# Side-chain swaps in a minibinder against 3-dehydroquinate dehydratase

The target is a bacterial 3-dehydroquinate dehydratase, an enzyme of the shikimate pathway. Its sequence is: MTKKNKIVHIVNGPNMNLLGEREPEIYGCETLERLNVRLSEYAAKHGATLTFFQSNHEGELVDYIQSLEASSRIIINPAAYAHTSLALPDALRGKRLKAVEVHISNIHARESYRQHSYLSSAVVGVIAGLGSYGYFLALEYLLKNYD

The site consists of a strand, nearby loops and short helical stretches, and the face of a helix near the C-terminus. The starting design, a 73-residue minibinder, is: GDKVMIIDKDGYRIRITLFENGDVFALVFPEENAKDGQEDRAPNALSMRFKDDRGDLPLILKLSLKIVEYLNQ

Here is the predicted structure of the unmutated complex.
């Protein structure tokens, strides 16, 4: 009766709807839908509920982030917007979200224009290069001291 | 100053840097890359960076060891 409902929001940026289809040598063969199922099952074992949002549109990602309650916990894979968006980090700071940024690929082994993330100053942690496993590590980090 | 911890396990090196400002950076990479200066550029090089988390070093180490286990699957 005293258990708290733990909620973590999973936000995925542009082209993440194509996960499992594009560049499988970089991103693997698992679809976003299957990843979300696995994440939900993992979270349930730890007493947590996940929400999922994906958009190709920067403005929709900004609006979604703004809709969250202050101090909400979020795992964000901004995809290409990590390298171009000032609006996403501003939204994260404005809501004072506890956010972990995740990248499937090792962005430091990619093109030079992908090696910098504008979000990194607005998040509490960054995990890169672990494929979909990075989402699970981010979730474990965010759940350890939820209460 | 900054402090560095190195753990070699199961073919991988875990390098954890505790920055003076309290940030923690964990890098996991194949041991053979340690002398090439390419630790963070290999496909299997993995990084985690957490702000002001010096007091949660046991968790960061636990996560790093899980990464090594994952990479050996």

The binder's fourth strand pairs with the target strand running from G125 to A128, while its helix lies against the target's Y133, L137, E140, Y141 and K144. All structures and outcomes here express how a computer model sees the interface, and none comes from an experiment. Each mutant carries one swap in the binder and is compared with the incumbent, the best design so far.

Mutant 1. The binder's A45, in a loop, makes a backbone hydrogen bond to the target's N106. What does A45D do?

Prediction: The modelled interface deteriorates, and the starting design stays. D45 keeps the backbone bond, but the binder's A42 loses its own to N106, and its D56 trades a salt bridge with target K144 for contact with Y141. A larger, charged side chain may unsettle this loop.

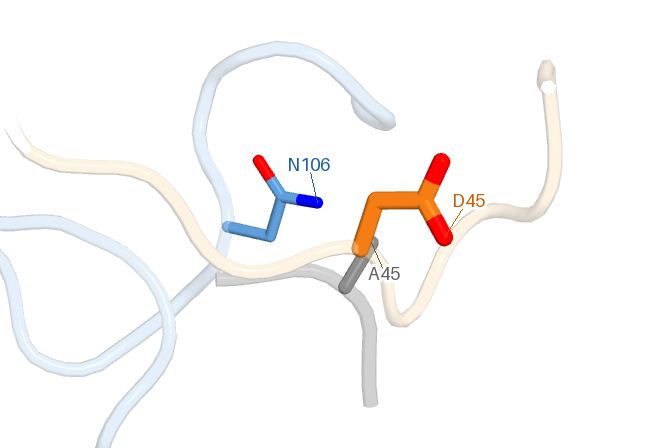
A45D beside the target's N106, with the old side chain in gray, the new one in orange and the target in blue. Dashes in these pictures mark polar contacts in a single prediction; only those that persist from model to model count as bonds in the text.

Mutant 2. Binder loop residue D40 also hydrogen bonds to the target's N106 through its backbone. How does the longer side chain of D40E fare?

Prediction: This mutant is predicted to bind more tightly and becomes the incumbent. E40 retains the backbone bond and reaches the target's H108, resting against it and forming a hydrogen bond. Those contacts need not be the cause, since aspartate may simply suit this loop poorly.

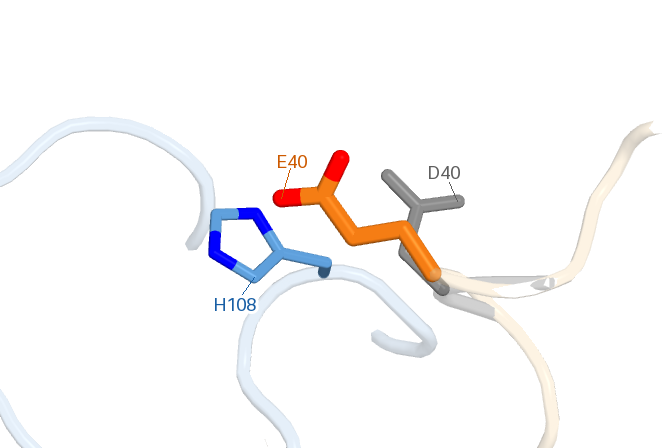
D40E with the target's H108.

Mutant 3. In the incumbent, loop residue D56 hydrogen bonds to the target's Y141. What happens with D56F?

Prediction: Binding is predicted to be weaker, so D56 stays. The phenyl ring lies against the target's N145 and cannot replace the hydrogen bond to Y141, which probably helps hold this loop in place.

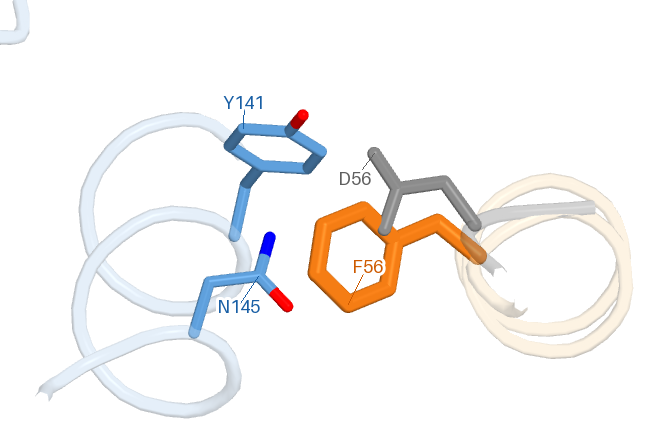
D56F with the target's Y141 and N145.

Mutant 4. From a binder loop, R41 leans on the target's H108 and hydrogen bonds to that residue's backbone and to Q115. What is the effect of R41Y?

Prediction: The modelled interface is about as good as before, and the incumbent stands. Y41 still touches H108, but the hydrogen bonds go, as does the contact between the binder's E40 and H108. These polar interactions seem to be dispensable.

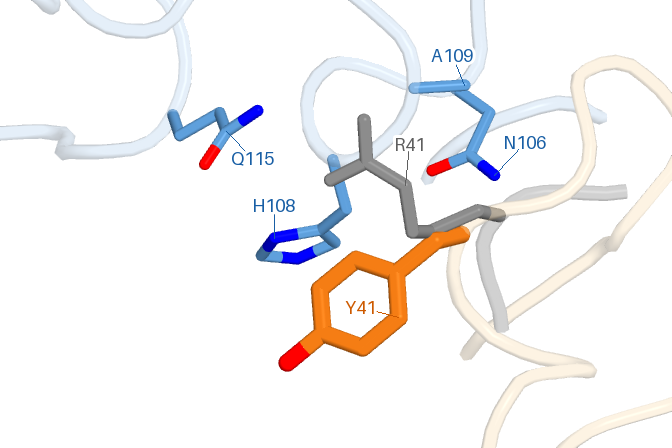
R41Y among the target's N106, H108, A109 and Q115.

Mutant 5. On the binder's helix, L63 nestles against the target's L137, E140 and Y141. What comes of L63N?

Prediction: The mutant is predicted to bind far worse and is dropped. Of those partners, N63 reaches only L137, and the binder's K66 no longer rests against E140. A polar amide is probably a poor replacement for leucine in this largely hydrophobic seam between helices.

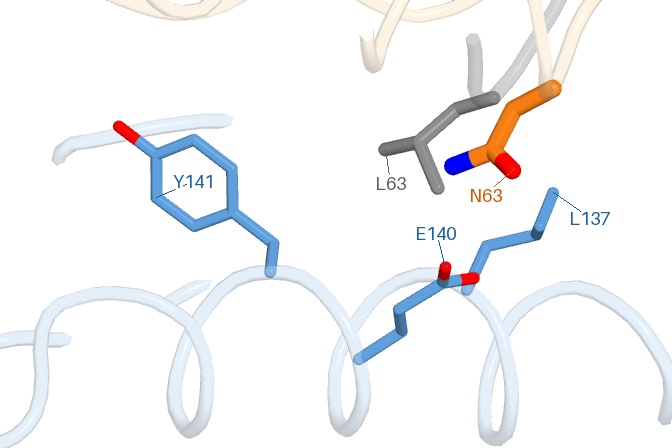
L63N facing the target's L137, E140 and Y141.

Mutant 6. F50, on the binder's pairing strand, contacts the target's V100, G125, I127 and Y141. How does the design respond to F50A?

Prediction: The modelled interface deteriorates sharply, and F50 is retained. Alanine only grazes the target's V124, G125 and Y141. Removing the ring likely leaves a hollow where the target's strand and helix meet.

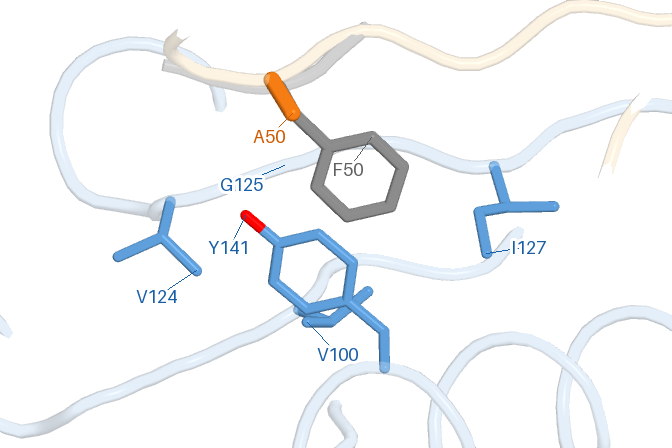
F50A with the target's V100, V124, G125, I127 and Y141.

Mutant 7. The binder's A45 now only brushes the target's N106, A128 and G129. What does A45L change?

Prediction: Predicted binding weakens, and the swap is set aside. L45 presses against N106, while the binder's E40 loses its hold on both N106 and H108 of the target. The added bulk appears to displace the neighboring stretch of loop.

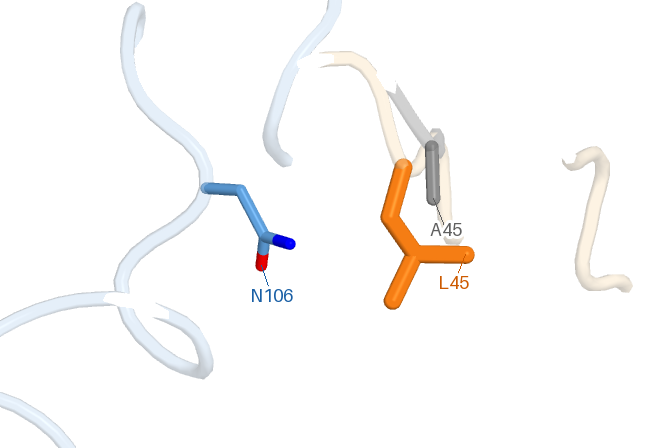
A45L next to the target's N106.

Mutant 8. I67, on the binder's helix, sits against the target's L130 and L137. What follows from the smaller, more polar side chain of I67T?

Prediction: The modelled interface improves, and I67T joins D40E in the incumbent. T67 meets the target's Y133 instead, the binder's K66 gains a backbone hydrogen bond to Y133, and its R41 reaches target A109. The hydrogen bond from binder E40 to H108 is lost. A smaller residue may let the helix settle closer to Y133.

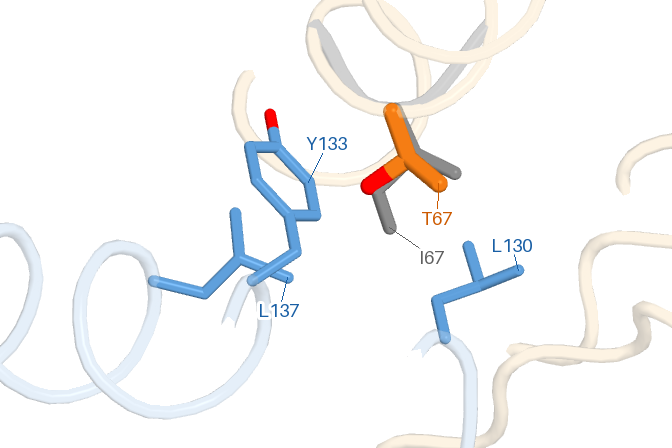
I67T with the target's L130, Y133 and L137.

Mutant 9. In this incumbent, A45 lightly touches the target's N106, A128, G129 and L130. How does A45S compare?

Prediction: Binding is expected to be much the same, so alanine stays. S45 hydrogen bonds to N106. Serine is probably small enough to fit, though its new bond may do little more than replace one to water.

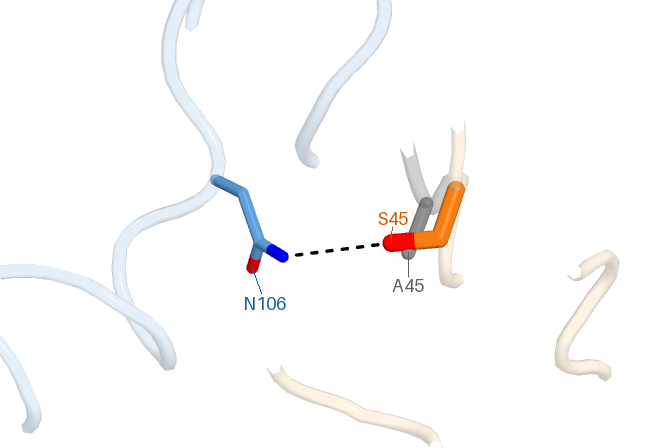
A45S beside the target's N106.

Mutant 10. The binder's R41 now contacts the target's A109 and hydrogen bonds to the backbone of H108. What does R41Y do with T67 present?

Prediction: The modelled interface holds level, and the swap is not adopted. Y41 lies against H108 and A109 without the hydrogen bond, suggesting that ring contact makes a roughly even trade.

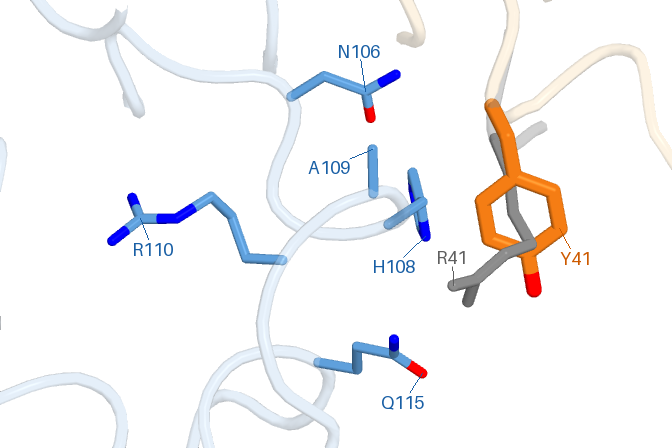
R41Y among the target's N106, H108, A109, R110 and Q115.

Mutant 11. Near the end of the binder's helix, L71 touches the target's L130. What about L71Y?

Prediction: Predicted binding hardly moves, and L71 remains. Tyrosine touches L130 too, as does the binder's neighboring Y70. There seems to be room for a ring here, but little to gain from one.

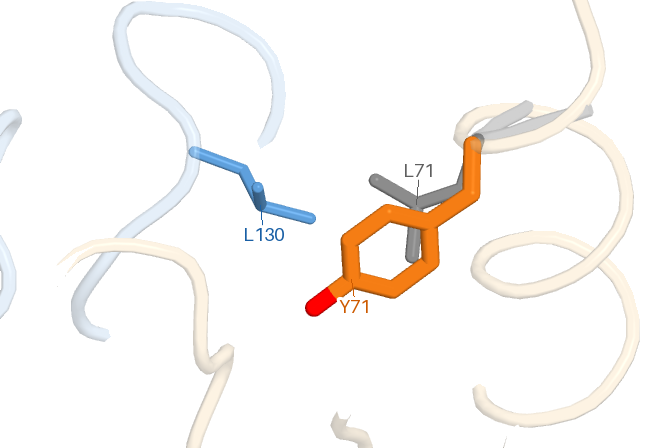
L71Y with the target's L130.

Mutant 12. M48, on the binder's pairing strand, rests on the target's I127. Where does M48V leave the design?

Prediction: It is predicted to bind far more weakly, so methionine is kept. V48 still meets I127, but the binder's L46 loses contact with the target's I127 and L137. The short, branched valine may fail to support the surrounding hydrophobic cluster as the long, flexible methionine does.

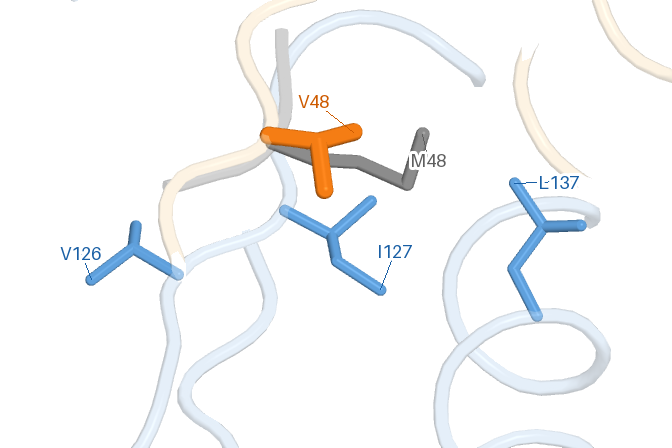
M48V with the target's V126, I127 and L137.

Mutant 13. The binder's E40 lies against the target's H108 and makes a backbone hydrogen bond to N106. What happens when E40Q removes its charge?

Prediction: The mutant is predicted to bind about equally well, and E40 stays. Q40 preserves those contacts and adds a hydrogen bond to H108. A negative charge appears unnecessary here.

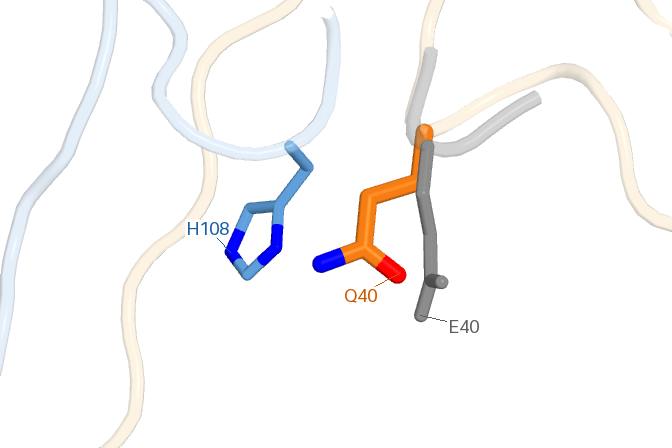
E40Q beside the target's H108.

Mutant 14. Binder loop residue D53 has no consistent contact with the target in the incumbent. What is the result of D53A?

Prediction: The design is predicted to bind better, and D53A is carried forward. A53 only skims the target's Y141, while the binder's L63 gains contact with that ring and its F50 loses contact with target V100. Removing a charge near hydrophobic surface may help, though the contacts offer no firm explanation.

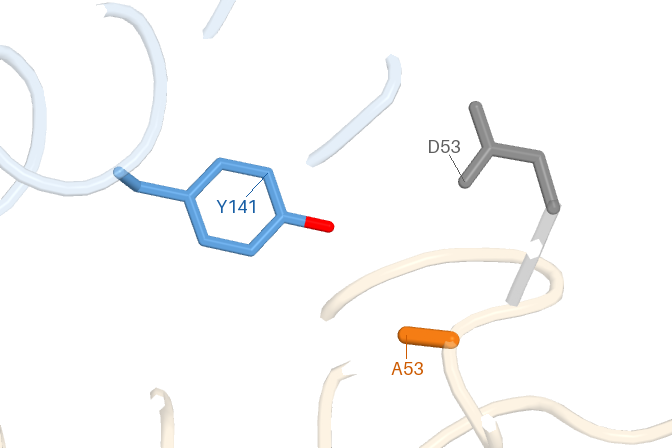
D53A near the target's Y141, with the old binder laid onto the new pose.

Mutant 15. The binder's A45 still sits at the fringe of the target's N106, A128, G129 and L130. How does A45S fare alongside A53?

Prediction: The modelled interface is no better or worse to speak of, and the incumbent holds. S45 again hydrogen bonds to N106, and the binder's R49 gains a bond to target H108. Extra polar contacts in this region seem to add little.

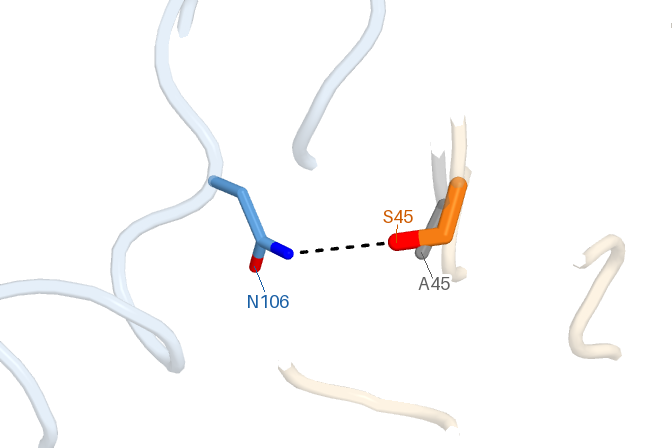
A45S with the target's N106.

Mutant 16. The binder's L63 lies against the target's L137, E140 and Y141. What does a ring do here, in L63H?

Prediction: The modelled interface deteriorates greatly, and leucine stays. H63 hydrogen bonds to the target's Y133 and E140 and touches Y133 and L137, but leaves Y141. The binder's L46 also parts from target I127 and L137. As with asparagine, a polar group seems to disrupt the hydrophobic seam, despite the new bonds.

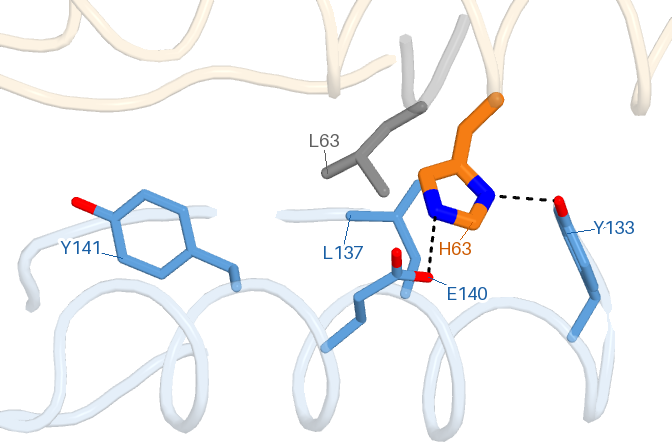
L63H with the target's Y133, L137, E140 and Y141.

Mutant 17. On the binder's strand, S47 pairs backbone to backbone with the target's A128 and hydrogen bonds to H108. What does S47T bring?

Prediction: Expected binding is essentially unchanged, so S47 remains. T47 keeps those bonds and adds packing against H108, while the binder's K51 loses its bond to the backbone of target V123. Either hydroxyl side chain can apparently do the job.

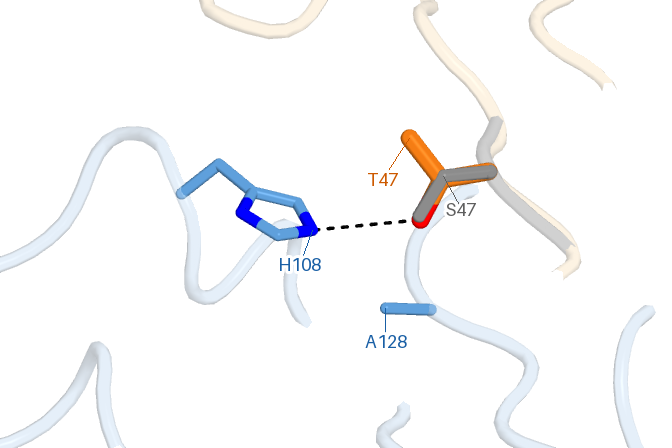
S47T with the target's H108 and A128.

Mutant 18. The binder's E40 touches the target's H108, with its backbone bonded to N106. How does the shorter side chain of E40S perform?

Prediction: This mutant is predicted to bind about as well as the incumbent, which is kept. S40 holds the backbone bond but no longer reaches H108. The earlier gain from D40E may therefore owe more to removing aspartate than to touching H108.

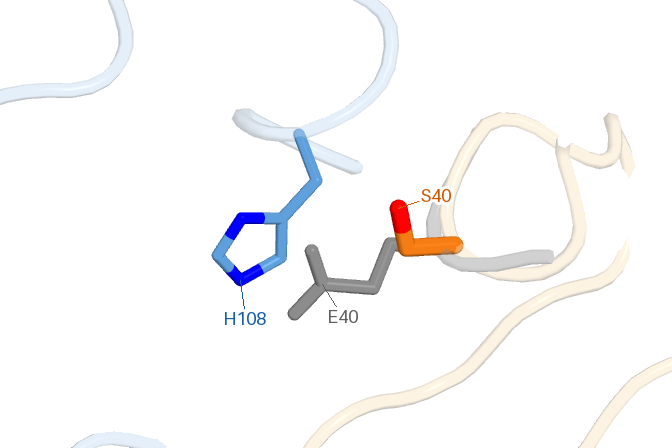
E40S beside the target's H108.

The best design overall carries D40E, D53A and I67T, and is predicted to bind far better than the start, with a confidently modelled interface. Its sequence is: GDKVMIIDKDGYRIRITLFENGDVFALVFPEENAKDGQEERAPNALSMRFKDARGDLPLILKLSLKTVEYLNQ

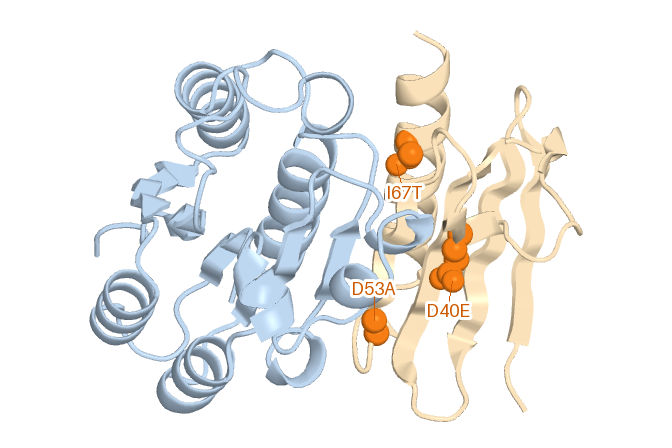
The whole final complex, with the target in pale blue, the binder in pale orange and the side chains that differ from the start as orange spheres.

What does this target want from a binder?

The predictions favor a paired strand backed by hydrophobic packing. The binder's S47, R49 and K51 bond backbone to backbone with the target's A128, V126 and V124. Beside them, the binder's L46, M48, F50 and L63 cover the target's I127, L137 and Y141. Among the residues tried, flexible methionine suits position 48, an aromatic ring suits 50 and nonpolar leucine suits 63. Around this core, the binder's D56 hydrogen bonds to target Y141, and its K62 and K66 form salt bridges with target E140.

Elsewhere on the binder, the predictions prefer threonine to isoleucine at 67, alanine to aspartate at 53, and a small residue at 45. Glutamate, glutamine and serine serve about equally at 40, and positions 41, 47 and 71 tolerate the swaps tried. The changes to avoid are shrinking 48 or 50, a polar residue at 63, bulk or negative charge at 45, aspartate at 40 and phenylalanine at 56. Added hydrogen bonds alone bring little predicted benefit, and do not appear to make up for disturbed hydrophobic packing.